Side-chain changes in a minibinder against a Collinsella nucleotidyltransferase domain protein

The target was a polymerase beta nucleotidyltransferase domain-containing protein from Collinsella, possibly a single domain of it. Its site combined a largely hydrophobic helix face with neighbouring strands and loops bearing a cluster of aspartates.

Target sequence: MKYLVEDCDNPATPVHDYTEAKKVIRKVLSSYPSVRRAAIFGSFVRGEQKDSSDVDLLLQIDGNEDGEVMDIGFELVEGLGRDVDMLTTLNGAQSSFIESLKREGVRIFERPRSF

Starting binder, 93 residues: GVYRGSLVDAIRQAAQAVKTPEQISSLRDTLARVLAAVEAIPPGQRVKSEEFVFELNPDEAFVITLKGRMTAPRKAYVIRLLRNYIRKLDEAQ

Folding the sequences together gives this model.
């Protein structure tokens, strides 16, 4: 048996570049107190994105994160008009990928310290 | 070793690890089973824990875990993520 989710298939007009993506991502993440930091990487950072390109994120998130990460993913797809691929840990990642992320990753969101 | 993590982490890291046509085909088949399972969950139903194991080689495996409340938005995102990875794996063959 298959359950349809049609209301989730109508995302916004796709963002064109890093600058547009950053604005949308920061707006979405600001509404999730558990998100500490986020970095964008991949084609959008290199200016090599195509019409079909994903937006790639590394997300530092506190707490019980599977459901909330999915919630964030849905809102990002809706706001960006693109597929979103996220990592929340580098555990198990290949060393070449970690080095690429250190070289290319751009921190685009960081929540201020508690007052 | 056995790699465990969030569903999104496990899928991405497994996809990065596959190299051979046999590994790519095996991961693709595993993700197809995960996709079918997610599609079968009624929106809003809580899943206690369902695990899918992808064995990369005799020494390494990745565990993809479905758990928690699968709301319609969460299902939509996960289904989209899985379809995107399956498409990428199909294109790599």

Binder helix 3 lay against target M70, F74 and V77 and reached the acidic D54, D83 and D85. Binder helix 1 met target D56, D85 and the stretch from L87 to F97. Every structure and binding outcome described here was computed, and none was measured. Each mutant was made from, and compared with, the baseline, meaning the best design up to that point.

1. P42->A/Y77->Q changed a binder loop proline with no steady target contact and a helix 3 tyrosine that lay against target M70, G73, F74, V77 and M86 and hydrogen-bonded to the V84 backbone. The mutant ranked far lower. It could not be placed reliably on the target. Loss of the aromatic ring from this hydrophobic surface was the likely cause, although neither change was tested alone.

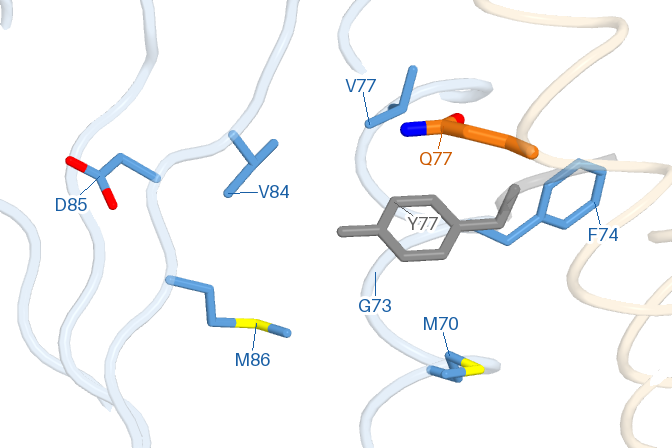
Y77->Q near target M70, F74, V77 and M86, with the old side chain gray, the new one orange and target residues blue. Here and below, any dashes link polar atoms that lie close in one sampled model; only those that persist from model to model count as bonds in the text.

2. I41->V shortened a binder loop residue that had no lasting contact with the target. Predicted binding was about the same, and the baseline stayed. Valine made no steady contact either, though binder Q13 gained one with target A93. The missing methyl group probably mattered little there.

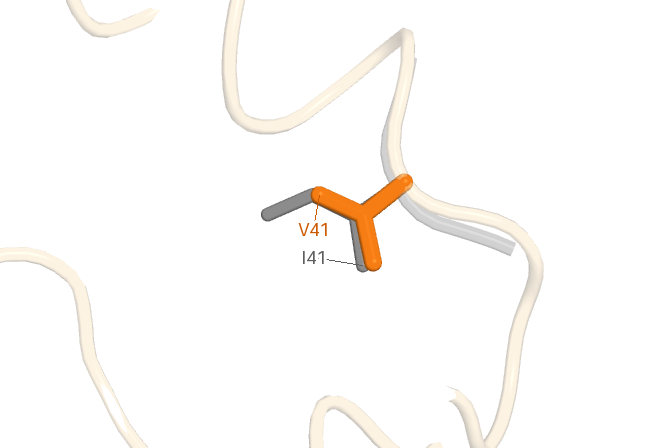
I41->V, with no target residue close enough to be drawn.

3. V78->M lengthened a helix 3 side chain that rested on target M70. The calculation strongly disfavored it. Methionine still touched target M70, while binder Q16 lost target F97 and binder Q13 gained a hydrogen bond to the target A93 backbone. These distant shifts suggested that the longer chain nudged the binder out of position.

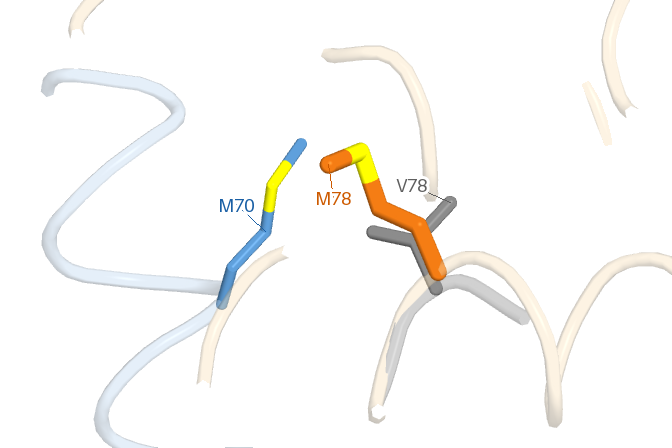
V78->M beside target M70.

4. L81->F/K88->R altered two helix 3 residues: the leucine grazed target V84 and D85, and the lysine formed a salt bridge with target D54. This was a much poorer predicted binder. No dependable binding mode emerged. Since arginine kept the charge, crowding by phenylalanine was a plausible cause, but the two effects were not separated.

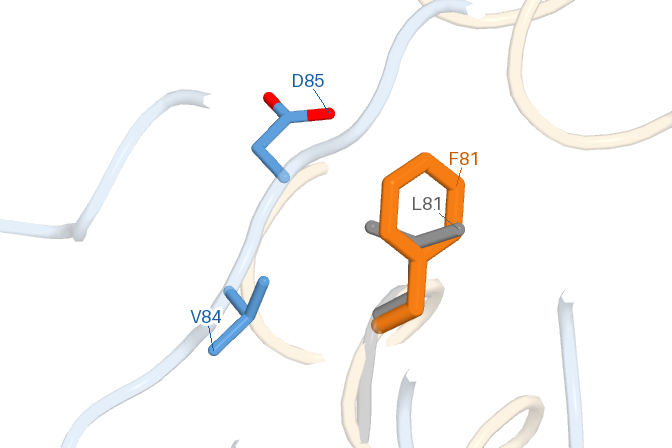
L81->F near target V84 and D85, with the mutant laid onto the baseline pose.

5. N84->Y replaced a helix 3 asparagine that hydrogen-bonded to target D54 and touched D83. Predicted binding was far weaker. The complex was too uncertain to assign contacts. A rigid, bulky ring probably fitted badly beside these aspartates.

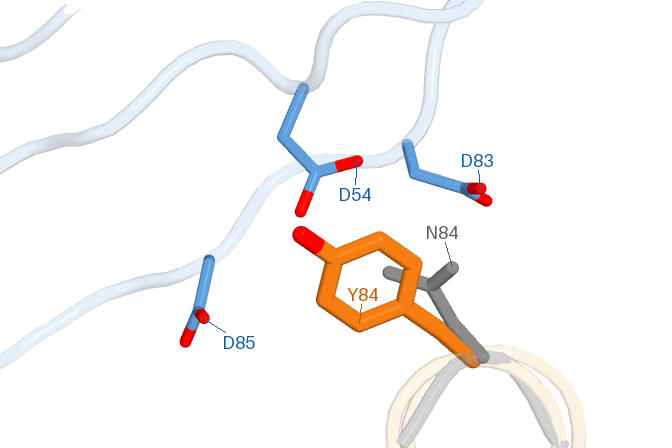
N84->Y near target D54, D83 and D85, with the mutant laid onto the baseline pose.

6. Q16->E put a negative charge on a helix 1 residue that leaned on target F97. The mutant ranked higher and became the baseline. Glutamate only brushed target Q94 and F97, but binder Q13 now touched target A93, binder E39 formed a salt bridge with target K2, and binder K75 hydrogen-bonded to the backbone of target Y3. The benefit seemed indirect, perhaps a small change in seating that engaged the target's N-terminus.

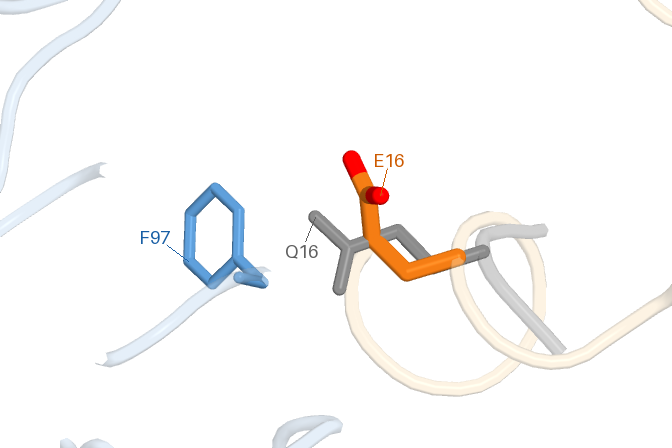
Q16->E beside target F97.

7. R12->T/R74->K replaced two binder arginines. In helix 1, R12 lay against target F41, D85 and L87 and formed salt bridges with D56 and D85. In helix 3, R74 touched target M70, paired with D71 and hydrogen-bonded to the G67 backbone. The pair ranked far worse. No trustworthy pose was obtained. Threonine lacks arginine's reach and charge, and lysine its spread of hydrogen-bond donors, so either loss could have contributed.

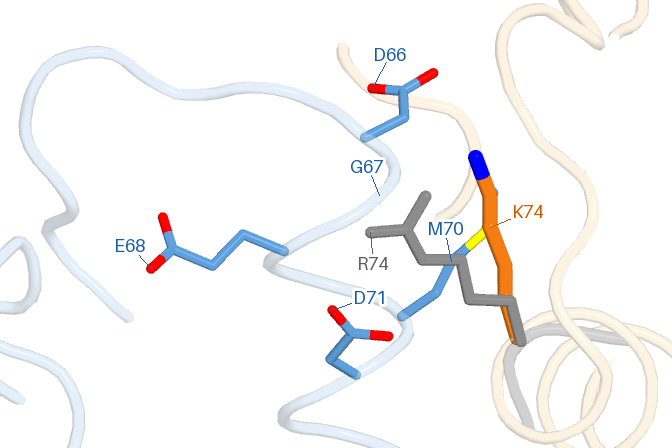
R74->K near target G67, M70 and D71, with the mutant laid onto the baseline pose.

8. A76->V/R80->F changed helix 3 where the alanine touched target F74 and the arginine lay along target V77 and paired with D83. The result was a much poorer predicted binder. Its position on the target was uncertain. Phenylalanine could not supply the salt bridge and valine may have crowded target F74, but their shares of the loss were unknown.

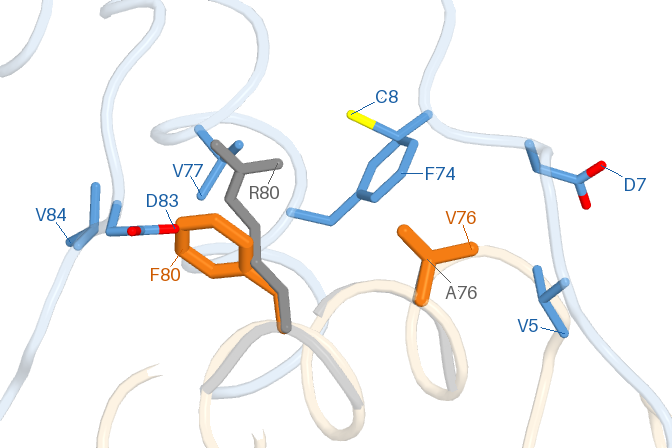
A76->V/R80->F near target F74, V77 and D83, with the mutant laid onto the baseline pose.

9. R74->N changed, on its own, the helix 3 arginine that engaged target G67, M70 and D71. Predicted binding was weaker. Asparagine hydrogen-bonded to the backbone of target G67 and D71 and still touched M70, but the salt bridge was gone. Binder Q13 also lost its contacts with target L87, T89 and N91. A short neutral amide apparently could not replace arginine's reach and charge.

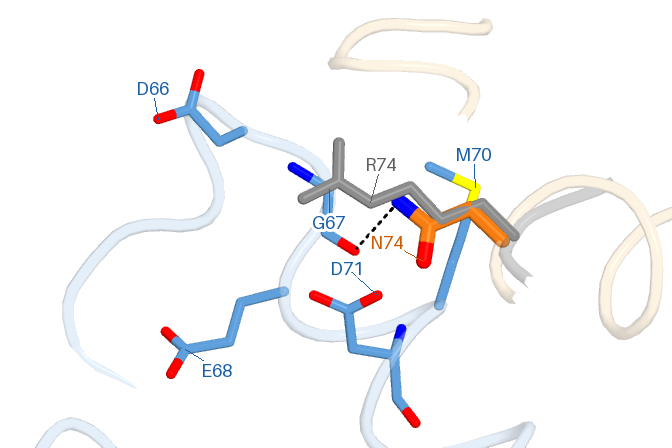
R74->N near target G67, M70 and D71.

10. V18->A/Y85->K changed a binder loop valine with no steady target contact and a helix 3 tyrosine that touched and hydrogen-bonded to target D85. The calculation favored this mutant, and both changes entered the baseline. Lysine formed a salt bridge with target D85. Binder V8 gained contact with target M86, while binder D9 lost its hydrogen bond to the target T89 backbone. A positive charge facing the acidic cluster was the likeliest explanation, though the alanine may also have helped.

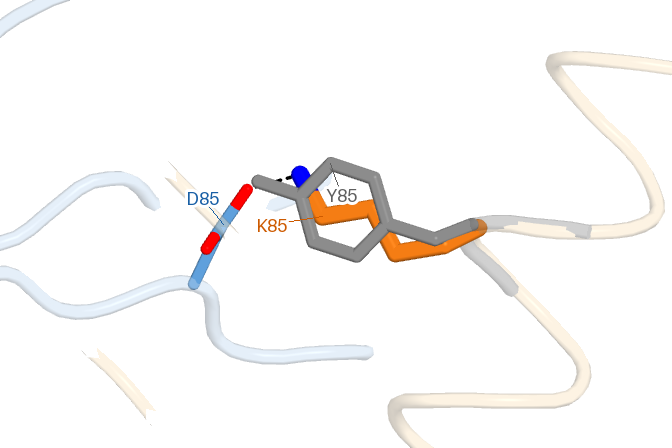
Y85->K beside target D85.

11. L7->Y enlarged a helix 1 residue that sat against target M70. This mutant ranked lower. Tyrosine left that methionine and only skimmed target D66. Binder V8 lost target M86, although binder D9 regained its bond to the target T89 backbone. The ring seemed to loosen the local hydrophobic packing and offer little in return.

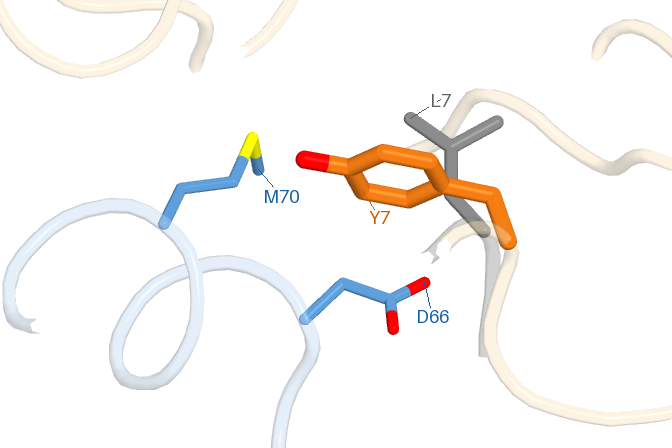
L7->Y near target D66 and M70.

12. K75->R exchanged a helix 3 lysine that hydrogen-bonded to the backbone of target Y3 and touched V5. The ranking hardly moved, and the change was not kept. Arginine preserved the hydrogen bond, binder I79 took over contact with target V5, and binder M70 parted from target M70. Either basic side chain appeared to serve as the donor.

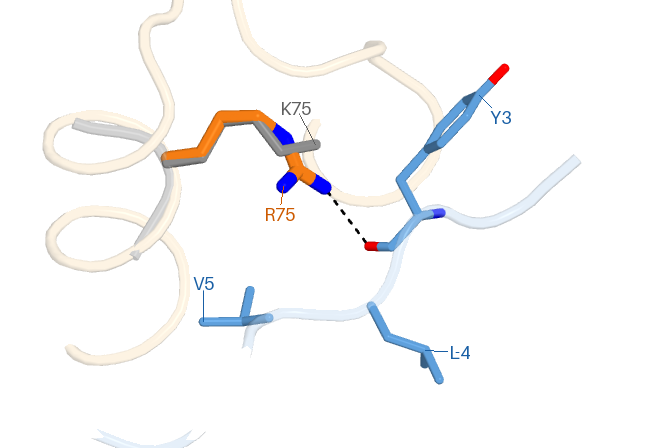
K75->R near target Y3, L4 and V5.

13. T71->I replaced a threonine in the binder loop before helix 3, in marginal contact with target D71. It ranked far worse. Isoleucine's contact was equally marginal, but binder E39 lost its packing and salt bridge with target K2 and its backbone hydrogen bond with target Y3. The local contacts did not explain the result. The threonine hydroxyl may have helped to shape the loop.

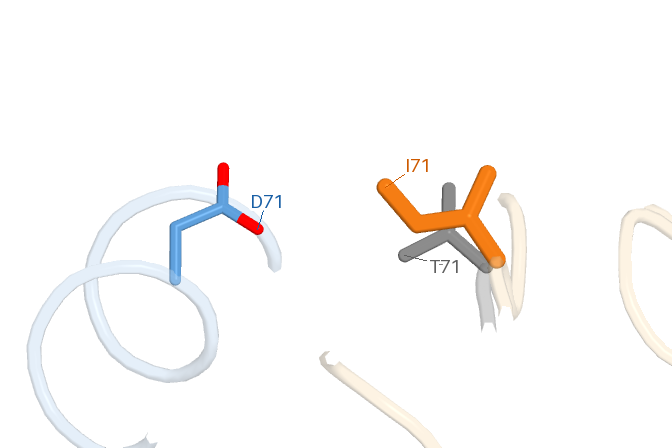
T71->I beside target D71.

14. V8->P changed a helix 1 valine nestled against target V69 and M86. The mutant was a poorer predicted binder. Proline scarcely reached either residue, and binder L7 lost target M70, though binder D9 recovered its bond to the target T89 backbone. With its constrained ring and no backbone NH, proline probably altered how this part of the helix met the target.

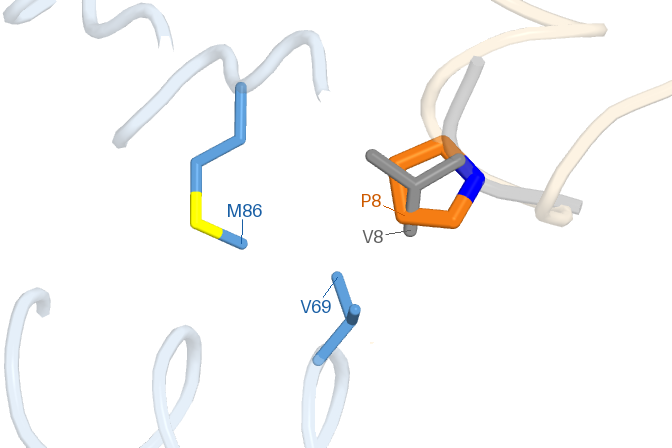
V8->P near target V69 and M86.

15. N84->R returned to the helix 3 asparagine beside target D54 and D83. Predicted binding was essentially unchanged, so the baseline kept asparagine. Arginine formed salt bridges with both aspartates. Its flexible chain apparently fitted where tyrosine had not, but the cost of ordering and desolvating it may have cancelled the added attraction.

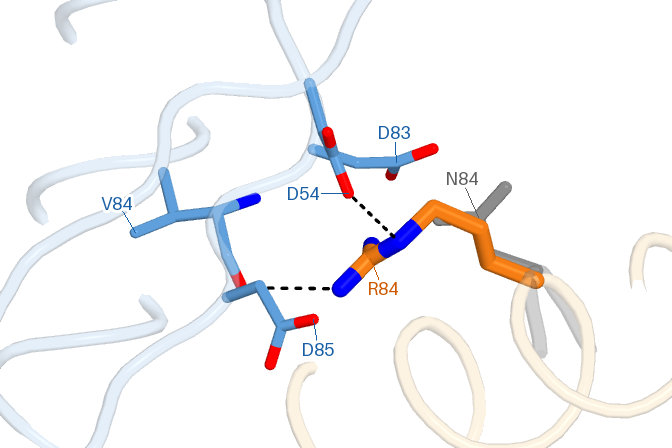
N84->R near target D54, D83, V84 and D85.

16. V8->F put an aromatic ring at the helix 1 position that touched target V69 and M86. It ranked about level with the baseline and was not carried forward. Phenylalanine lay against target D66, V69 and M70. Binder Y3 and D9 gained hydrogen bonds to the target backbone, while binder L7 lost target M70 and binder Q13 lost target L87 and N91. Unlike proline, the ring kept real packing here, and the gains and losses seemed to balance.

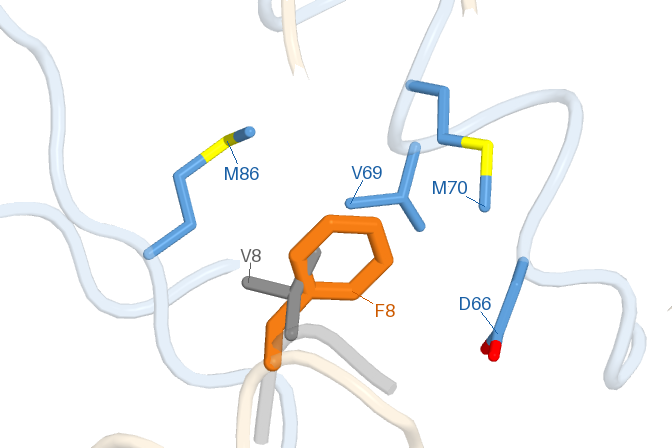
V8->F near target D66, V69, M70 and M86.

17. Y3->F/L7->S changed a binder strand 1 tyrosine that touched target G92 and the helix 1 leucine on target M70. The calculation had no clear preference, and the baseline stood. Phenylalanine contacted target T89, N91 and G92, and serine hydrogen-bonded to target D66 through both backbone and side chain. These contacts may have offset the lost leucine packing, though neither change was isolated.

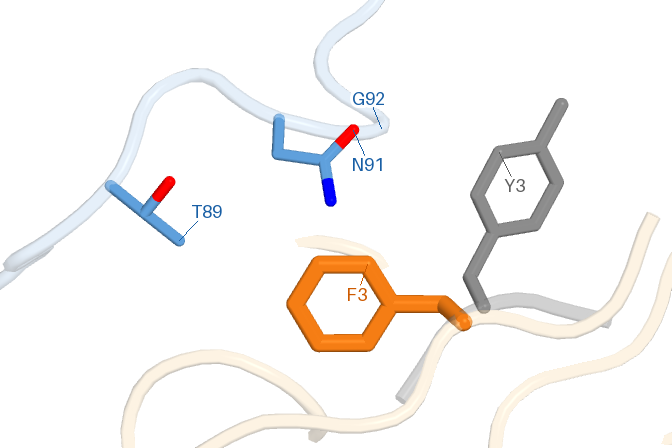
Y3->F near target T89, N91 and G92.

The best design overall was mutant 10, carrying Q16->E/V18->A/Y85->K. It ranked far better than the start, and its interface was predicted with confidence.

Final sequence: GVYRGSLVDAIRQAAEAAKTPEQISSLRDTLARVLAAVEAIPPGQRVKSEEFVFELNPDEAFVITLKGRMTAPRKAYVIRLLRNKIRKLDEAQ

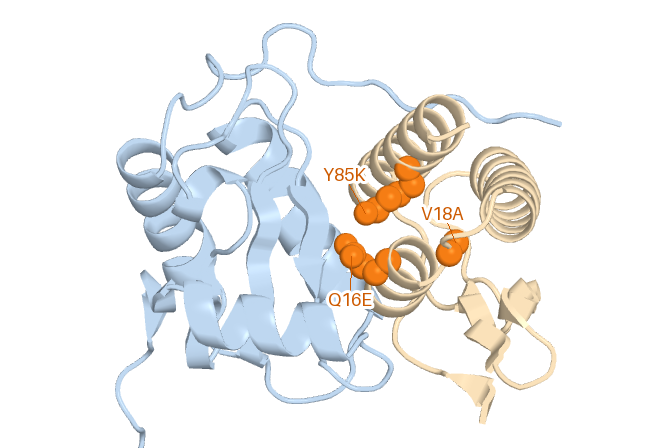
The whole final complex, with the target pale blue, the binder pale orange and the side chains that differ from the start as orange spheres.

The predictions favored a binder that covered the target's hydrophobic helix face and met its aspartates with positive charge. At the centre was aromatic binder Y77, flanked by small A76 and compact V78, while binder L7 and V8 extended the packing over target V69, M70 and M86. Around them, binder R12 paired with target D56 and D85, R74 with target D71, R80 and R87 with target D83, K85 with target D85, and K88 with target D54. Support for most of these pairings, and for Y77, came from contacts and combined changes. Glutamate was preferred to glutamine at binder position 16, seemingly for indirect reasons.

The calculation tolerated asparagine or arginine at binder position 84, lysine or arginine at 75, and valine or phenylalanine at 8, so extra contacts alone did not ensure a higher rank. It disfavored tyrosine at 7 or 84, proline at 8, isoleucine at 71, asparagine at 74 and methionine at 78. It also argued against the paired changes that removed binder R12, Y77 or R80, or that enlarged L81 and K88 together.